The starting design is an antibody Fv set against a manganese transport regulator from Aerococcaceae.

Target sequence: MKKSQSQEDYLKFIHEAGHGQYVSNKEIATGLNVAPPSVSEMITKLAQEGLVAYKPYSGAMLTPQGQKLAIELVRKHEIWEYFLEHKLGYTKTEVHELAELLEHATSTDLANRLAAYIQYPEG

Starting design: VH: QVQLVQSGAEVKKPGASVKVSCKAFGYGFTSASYHWVRQAPGQGLEWVGWILGSNGFTNYAQKFQGRVTMTRDTSISTAYMELSRLRSDDTAVYYCARRSFSRPSLEIWGQGTMVTVSS VL: DIQMTQSPSSVSASVGDRVTIACRASESISNHLNWYQQRPGKAPQLLIYAASNLGSGVPSRFSGSGSGTDFTLTINSLQPEDFATYYCQQLSPNSSTFGGGTKLEIK

The two are predicted to dock like this:
């Protein structure tokens, strides 16, 4: 099932900010610059899909399934930043925003083929 | 391989502010969080807070809330920590440290910046 | 804040000895506990993350165990380069606390 860009942004933020633990709805709203009711609605959807665990007053934490998806999004972002900067000559100012858009359009198969083609240094 | 290089030592008077920089060399600046940890002379480690490289989201230790501001500049892969209304007990080495997404730990540390606050 | 109590505050041991350092959290932190080594005049270096996982390049003589509130770092067959101060760390999204440190002195 293909996740929406909004769902993917939530998973990635919770991964990055959560340190494998709960992130409060307030922190999510601030970090993603979205309204608190939108956070509550999205967390409910993600929990129904088995991607987050919700705990009242503590917020949301990624499940193992949700973490796997978030890790893949981060990897796609890194591959795109590398390609844009080191192969296409975009500046550091330009690459972050471009990669943020491109990661959501990139399948795992595309990311794997791109990484192999550019000889991305998998660290 | 990522490396963190911090700005040089600072001497400040009480009431002043200090801004310490932490430049990341390598790739993946926006794919990590940057923590600040300080160590007073002869003392242990004290966490100050962190900033997310991607969007600049911050969390500060309660002790520093209202006095610390963390920012970053993705165009030069640099994180900053500014501490205001300095007191003599803010004298410490200030470290930046990088947390990658794959581990809940501070894997790469800068060399530290000595901040001395004296009358 | 979660308090991290580290013991002993110092220990003196010989090369080849087995050394155990304890860390106790004031409330359960599951496995969200890291260990760091700090050599004199140097920045800390990661040894153990998530209670029991070795950091990159860390010798296998280091090991960590525990969960909940009680954690240990064990150094099997102490080497001269292990002379350092060791810190445990609780790390969560909105707080982090280090233990007071354990200075390891080699006789």
């Amino acid at each position: 099932m293909k996740k929406s860009q909004s769902q993917e942004d939530y998973l990635k933020f919770i991964h990055e900010a959560g340190h494998g633990q709960y992130v409060s709805n307030k922190e999510i709203a601030t970090g993603l610059n979205v309204a608190p009711p939108s956070v509550s609605e999205m967390i409910t959807k993600l929990a129904q899909e088995g991607l987050v665990a919700y705990k009242p007053y503590s917020g949301a934490m990624l499940t193992p399934q949700g973490q796997k998806l978030a890790i893949e999004l981060v990897r796609k972002h890194e591959i795109w930043e590398y390609f844009l900067e080191h192969k296409l000559g975009y500046t550091k100012t330009e690459v972050h925003e471009l990669a943020e858009l491109l990661e959501h359009a990139t399948s795992t198969d595309l990311a794997n083929r791109l990484a192999a083609y550019i000889q991305y240094p998998e660290g | 391989q990522v490396q963190l290089v911090q700005s040089g030592a600072e001497v400040k008077k009480p009431g002043a502010s200090v801004k310490v920089s932490c430049k990341a060399f390598g790739y993946g600046f926006t794919s990590a969080s940057y923590h600040w940890v300080r160590q007073a002379p002869g003392q242990g480690l004290e966490w100050v807070g962190w900033i997310l490289g991607s969007n600049g989201f911050t969390n500060y230790a309660q002790k520093f809330q209202g006095r610390v501001t963390m920012t970053r500049d993705t165009s030069i892969s640099t994180a900053y920590m500014e501490l205001s209304r300095l007191r003599s007990d803010d004298t410490a080495v200030y470290y930046c440290a990088r947390r990658s997404f794959s581990r809940p730990s501070l894997e790469i540390w800068g060399q530290g910046t000595m901040v001395t606050v004296s009358s | 804040d979660i308090q991290m109590t580290q013991s002993p505050s110092s220990v003196s041991a010989s090369v080849g000895d087995r050394v155990t350092i304890a860390c106790r959290a004031s409330e359960s932190i599951s496995n969200h506990l890291n260990w760091y080594q700090q050599r004199p005049g140097k920045a800390p270096q990661l040894l153990i993350y998530a209670a029991s996982n070795l950091g990159s390049g860390v010798p296998s003589r280091f090991s960590g165990s525990g969960s909940g509130t009680d954690f240990t770092l064990t150094i099997n067959s102490l080497q001269p380069e292990d002379f350092a101060t060791y810190y445990c760390q609780q790390l969560s999204p909105n707080s982090s606390t280090f233990g007071g440190g354990t200075k390891l002195e080699i006789k």

Residues are numbered sequentially along each chain, and binder residues are marked heavy or light. CDR-H2 lies against helical target residues including F13, E16 and E27. CDR-H1 reaches target E78, E81 and H96, while CDR-H3 meets target H15, E16, H19 and V74. The light chain sits by target G18 and Q21. All structures and binding effects here are predicted by computation, and none has been measured in a laboratory.

Problem: Heavy F57, in CDR-H2, rests against target F13, E27, T30 and G31. What does heavy F57->K do?

Solution: Predicted affinity falls sharply, and the starting design remains the working design. The variant has no reliable modelled placement, so its contacts are unknown. Lysine probably cannot replace the ring's broad nonpolar surface.

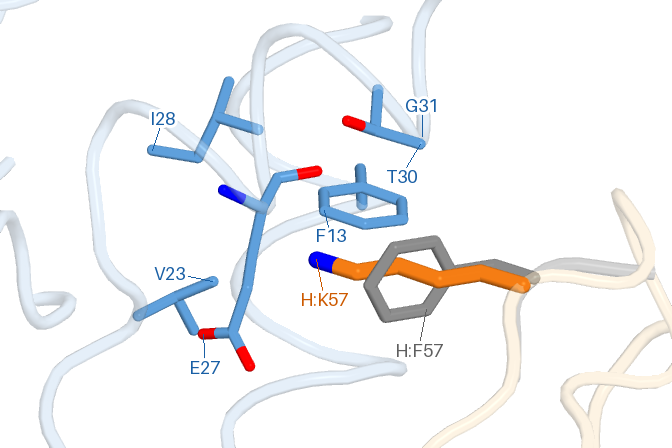
Heavy F57->K is overlaid on the earlier pose near target F13, E27, T30 and G31, with the old side chain gray, the new one orange and target residues blue. These views use one predicted model apiece and draw its polar contacts as dashes; the text goes by what most predictions agree on, which may be fewer bonds.

Problem: Heavy N59, in CDR-H2, hydrogen-bonds to target E27. How does heavy N59->S fare?

Solution: The edit is predicted to diminish binding and is dropped. Serine, probably too short to reach, makes no lasting contact. Heavy R99 also loses its bond to the target E16 backbone, though heavy Y27 gains contact with target Y120.

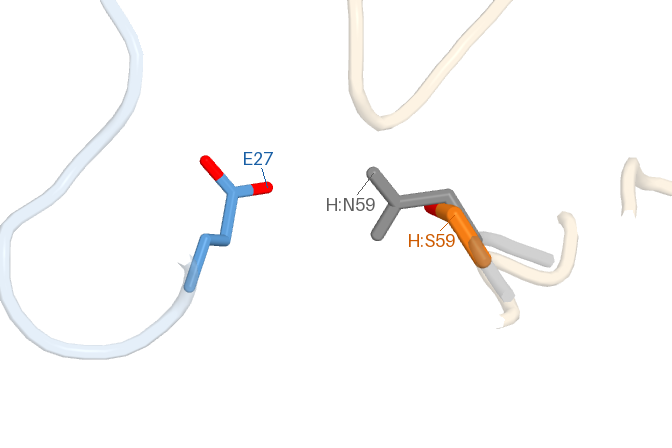
Heavy N59->S is shown with target E27.

Problem: What if heavy F57->R replaces the ring lying against target F13, E27, T30 and G31?

Solution: The variant is predicted to bind far more weakly and is discarded. No dependable pose emerges, but a charged, flexible side chain may suit this patch poorly.

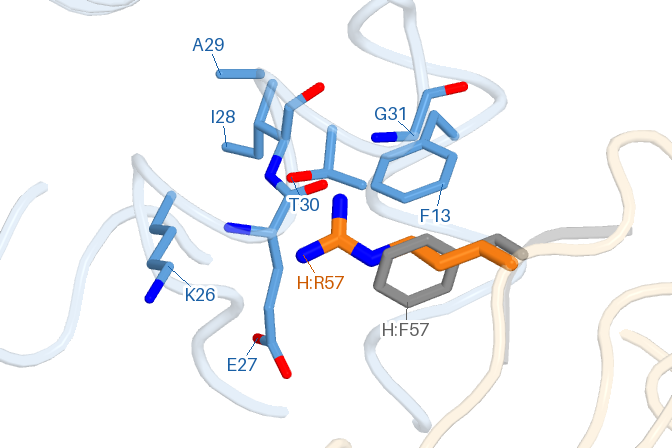
Heavy F57->R is overlaid on the earlier pose near target F13, E27, T30 and G31.

Problem: Light P93, in CDR-L3, touches target G18 and Q21. What follows from light P93->N?

Solution: Predicted binding is reduced, so proline stays. Asparagine keeps target G18 and bonds to the target Y22 backbone but leaves Q21, while heavy R99 loses its bond to target E16. Proline's rigidity may help shape this loop.

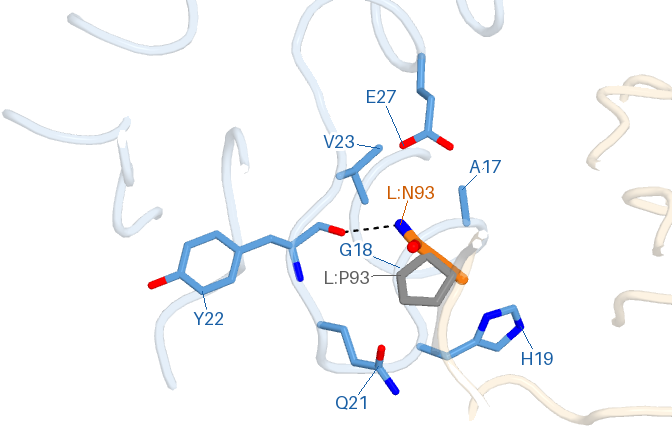
Light P93->N is shown with target G18, Q21 and Y22.

Problem: Heavy F57 covers the patch around target F13, while heavy R99, in CDR-H3, bonds to the target E16 backbone and touches target H19. What do heavy F57->Y and heavy R99->Q do together?

Solution: The pair is predicted to be deleterious and is not kept. The pose is too uncertain to explain why, and this variant cannot separate the two edits.

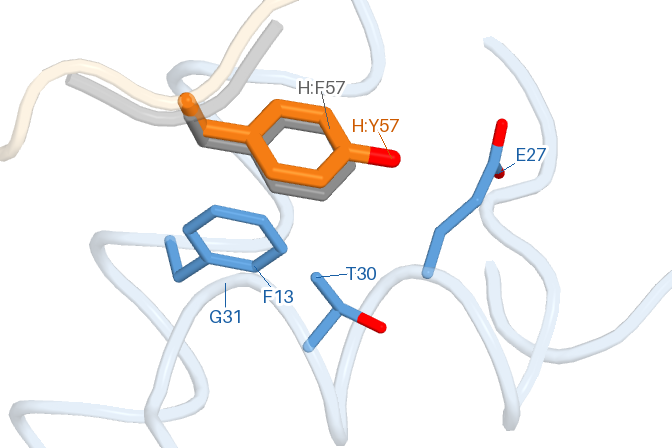
Heavy F57->Y is shown with target F13, E27, T30 and G31.

Problem: Heavy N55, in CDR-H2, hydrogen-bonds to the target G31 backbone. What does heavy N55->R do?

Solution: The edit is predicted to boost binding and enters the working design. Arginine gives up that bond in this model and lies against target F13. Its long stem probably covers the ring, and its charge may suit nearby target E16.

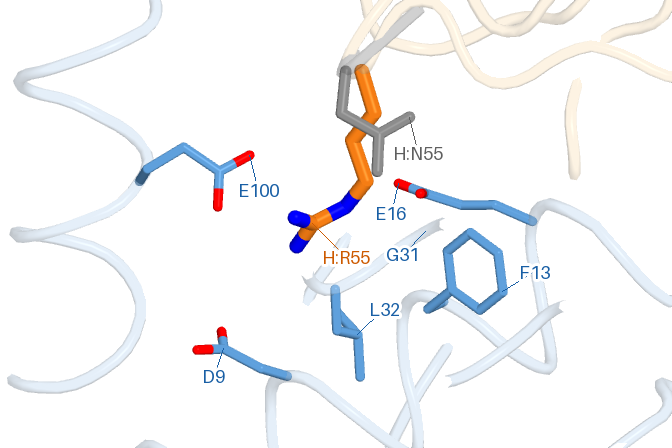
Heavy N55->R is shown with target F13, E16 and G31.

Problem: Heavy F57 still contacts target F13, E27, T30 and G31. How does heavy F57->Y fare alone?

Solution: Predicted affinity falls, and phenylalanine stays. Tyrosine keeps these contacts except target E27, and heavy R99 loses its bond to target E16. The added hydroxyl may shift the ring out of a close fit.

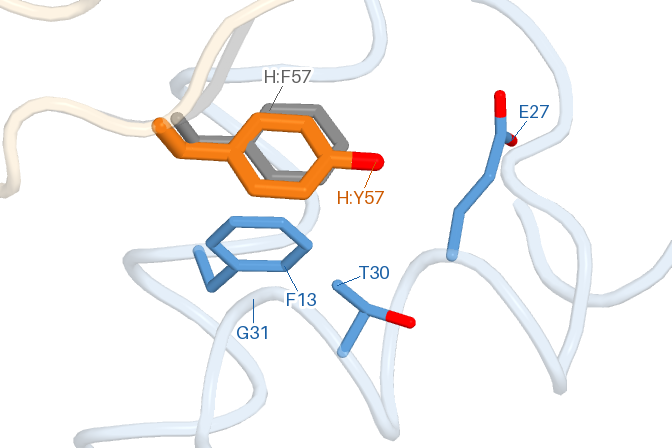
Heavy F57->Y appears beside target F13, E27, T30 and G31.

Problem: In CDR-H3, heavy F101 touches target H15 and E16 and bonds to H15 through its own backbone, while heavy L106 has no stable contact. What do heavy F101->L and heavy L106->K do together?

Solution: Predicted binding is improved, and both edits join the working design. Heavy L101 keeps the old contacts and adds target V74, while heavy K106 grazes target G123. Heavy R55 gains a bond to the target G31 backbone, although bonds from heavy S31 and S54 to target E78 and H96 disappear. Leucine may fit better between the helices, and lysine may suit the acidic surroundings, but neither can be credited alone.

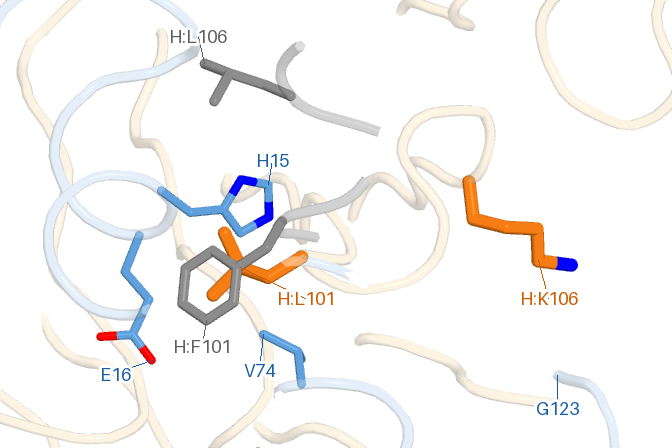
Heavy F101->L and heavy L106->K are shown with target H15, E16, V74 and G123.

Problem: Heavy T58, in CDR-H2, makes no persistent target contact. What comes of heavy T58->A?

Solution: The edit is predicted to be about neutral and is not adopted. Alanine has no persistent contact either. Neighbouring contacts shift, but this side chain seems to contribute little.

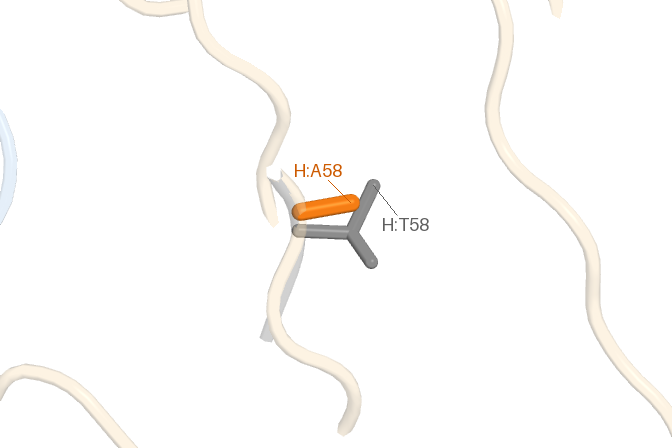
Heavy T58->A is shown with no target residue close enough to draw.

Problem: Light H32, in CDR-L1, touches target G20 and Q21 and bonds to the G20 backbone. What does light H32->M do?

Solution: Predicted binding is essentially unchanged, so histidine stays. Methionine touches both residues without the hydrogen bond, and light L91 loses its bond to target Q21. Covering the loop may matter more here than bonding to it.

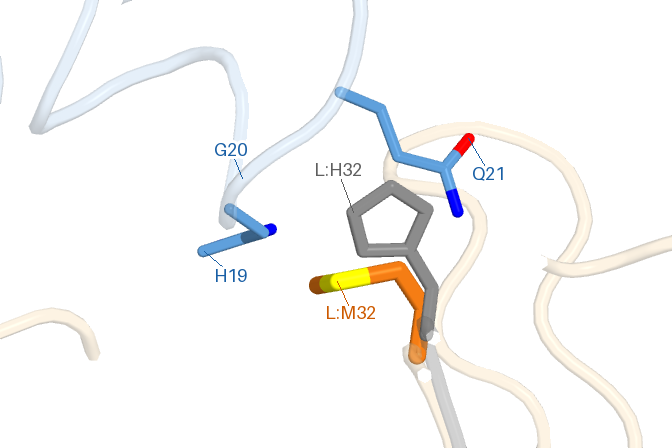
Light H32->M is shown with target H19, G20 and Q21.

Problem: Heavy R103, in CDR-H3, forms a salt bridge with target E122. How does heavy R103->H fare?

Solution: Predicted affinity holds roughly level, and the edit is left out. Histidine only brushes target E78 and E122. The salt bridge may be worth little because its partner lies at the target chain's presumably mobile end.

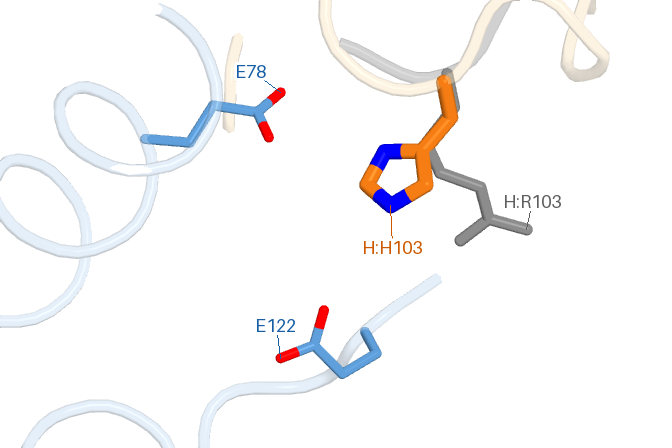
Heavy R103->H is shown with target E78 and E122.

Problem: Heavy F57 now rests on target F13, A17 and E27. What does heavy F57->R do in this setting?

Solution: The variant is predicted to bind more weakly and is set aside. Arginine forms a salt bridge with target E27 and bonds to the target A17 backbone, but it leaves target F13, and heavy W50 loses target A17. The polar gains apparently do not repay the lost nonpolar contact.

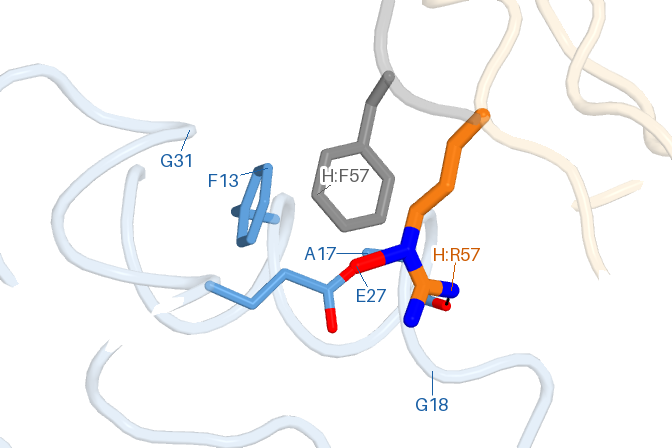
Heavy F57->R is shown with target F13, A17 and E27.

Problem: Light L91, in CDR-L3, bonds to target Q21 through its own backbone. What follows from light L91->D?

Solution: Predicted affinity rises sharply, and the working design takes the edit. Aspartate keeps that bond, settles against target H19 and hydrogen-bonds to it through both side chain and backbone. Light P93 also gains contact with target H19. A short carboxylate probably gives the histidine a polar partner that leucine cannot supply.

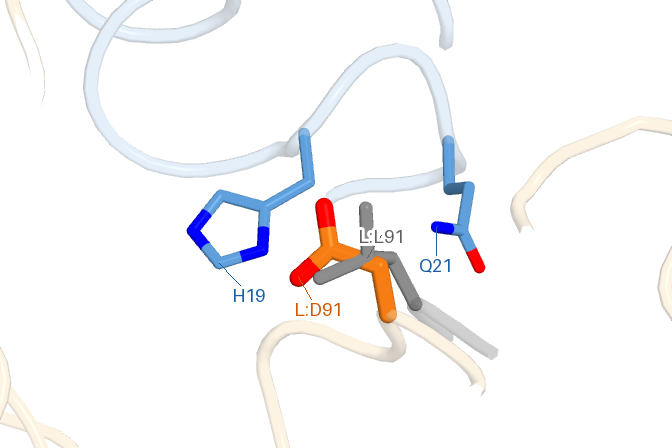
Light L91->D is shown with target H19 and Q21.

Problem: Heavy R99 now only grazes target H19. What does heavy R99->T do?

Solution: The edit is predicted to be strongly deleterious and is dropped. Threonine has no lasting target contact, and light D91 loses its backbone bond to target H19. Arginine's faint contact does not explain so large an effect, so it may act by supporting nearby loops.

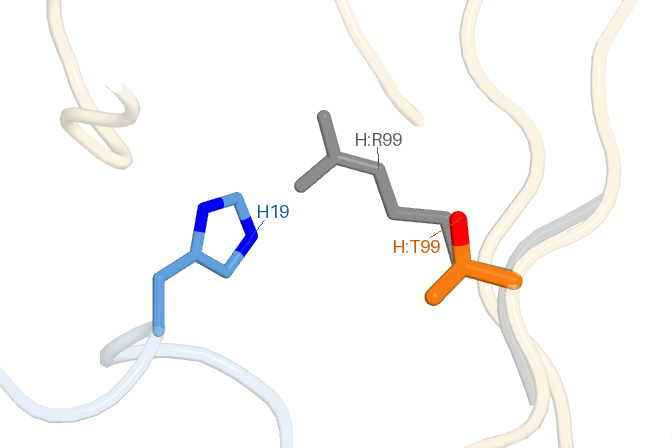
Heavy R99->T is shown with target H19.

Problem: What if heavy R99->Y puts a ring in place of the arginine brushing target H19?

Solution: Predicted binding is reduced, and arginine stays. Tyrosine makes no stable target contact, light D91 again loses its backbone bond to target H19, and heavy F57 loses target A17. Bulk may replace part of arginine's support, but its charge or shape probably matters too.

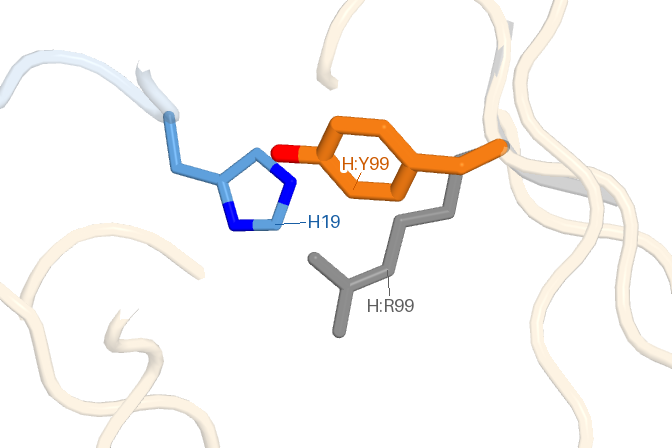
Heavy R99->Y is shown with target H19.

Problem: Heavy S31, in CDR-H1, touches target E78, while heavy L101 touches target E16 and V74 and bonds through its backbone to target H15. What do heavy S31->G and heavy L101->W do together?

Solution: The pair is predicted to diminish binding greatly and is discarded. Glycine scarcely reaches target V74 and E78. Tryptophan lies against target H15 and E16 but loses V74 and the backbone bond, and heavy R55 loses its bond to target G31. Tryptophan may be too bulky or glycine too flexible, but their effects cannot be separated.

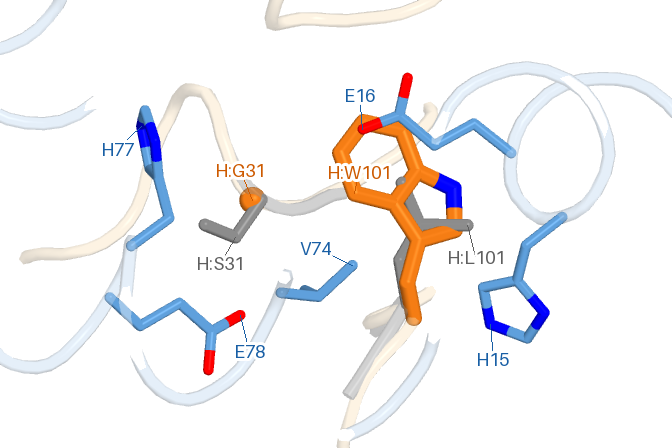
Heavy L101->W and heavy S31->G are shown with target H15, E16, V74 and E78.

Problem: Light D91 rests against target H19 and bonds to it, with its backbone also bonding to target H19 and Q21. How does light D91->E fare?

Solution: Predicted affinity falls, so aspartate stays. Glutamate still bonds to both residues but loses the backbone bond and close packing with target H19, which light P93 also stops touching. Since the charge is the same, the extra length is the likely cause.

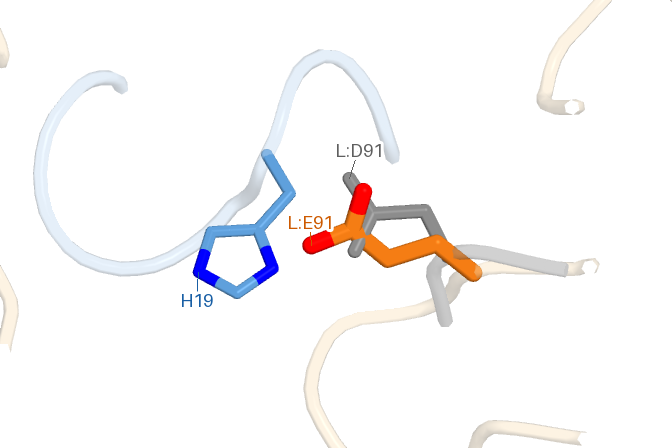
Light D91->E is shown with target H19.

The best design overall carries heavy N55->R, heavy F101->L, heavy L106->K and light L91->D. It is predicted to bind far more tightly than the starting design, and its interface is modelled with confidence.

Final design: VH: QVQLVQSGAEVKKPGASVKVSCKAFGYGFTSASYHWVRQAPGQGLEWVGWILGSRGFTNYAQKFQGRVTMTRDTSISTAYMELSRLRSDDTAVYYCARRSLSRPSKEIWGQGTMVTVSS VL: DIQMTQSPSSVSASVGDRVTIACRASESISNHLNWYQQRPGKAPQLLIYAASNLGSGVPSRFSGSGSGTDFTLTINSLQPEDFATYYCQQDSPNSSTFGGGTKLEIK

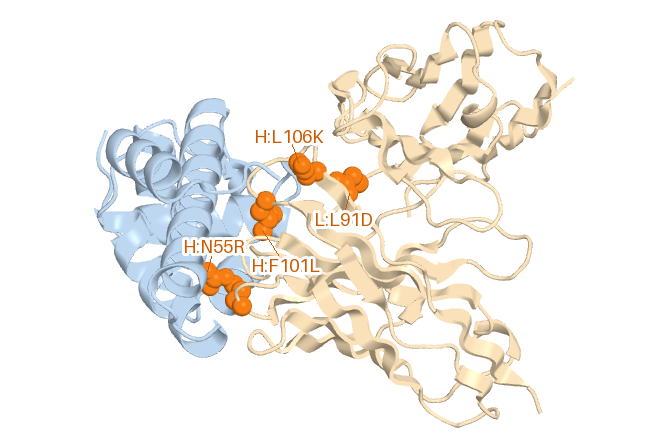
The whole final complex shows the target in pale blue and the binder in pale orange, with side chains that differ from the start as orange spheres.

The predictions favor a binder that engages both the target's H19 loop and its helical patch around F13. At the loop, they favor a short acidic side chain at light 91, proline at light 93 and arginine at heavy 99, whose role seems indirect. On the patch, they favor phenylalanine at heavy 57 and arginine at heavy 55, which in the final model touches target F13, forms a salt bridge with target E16 and bonds to the target G31 backbone. Leucine at heavy 101 and lysine at heavy 106 are favored as a pair, while heavy 58, heavy 103 and light 32 each tolerate the one edit tried.

The predictions disfavor a positive charge or a hydroxyl at heavy 57, serine at heavy 59, a longer acid at light 91, and tryptophan at heavy 101 combined with glycine at heavy 31. They also disfavor replacing heavy R99, however little it appears to touch the target.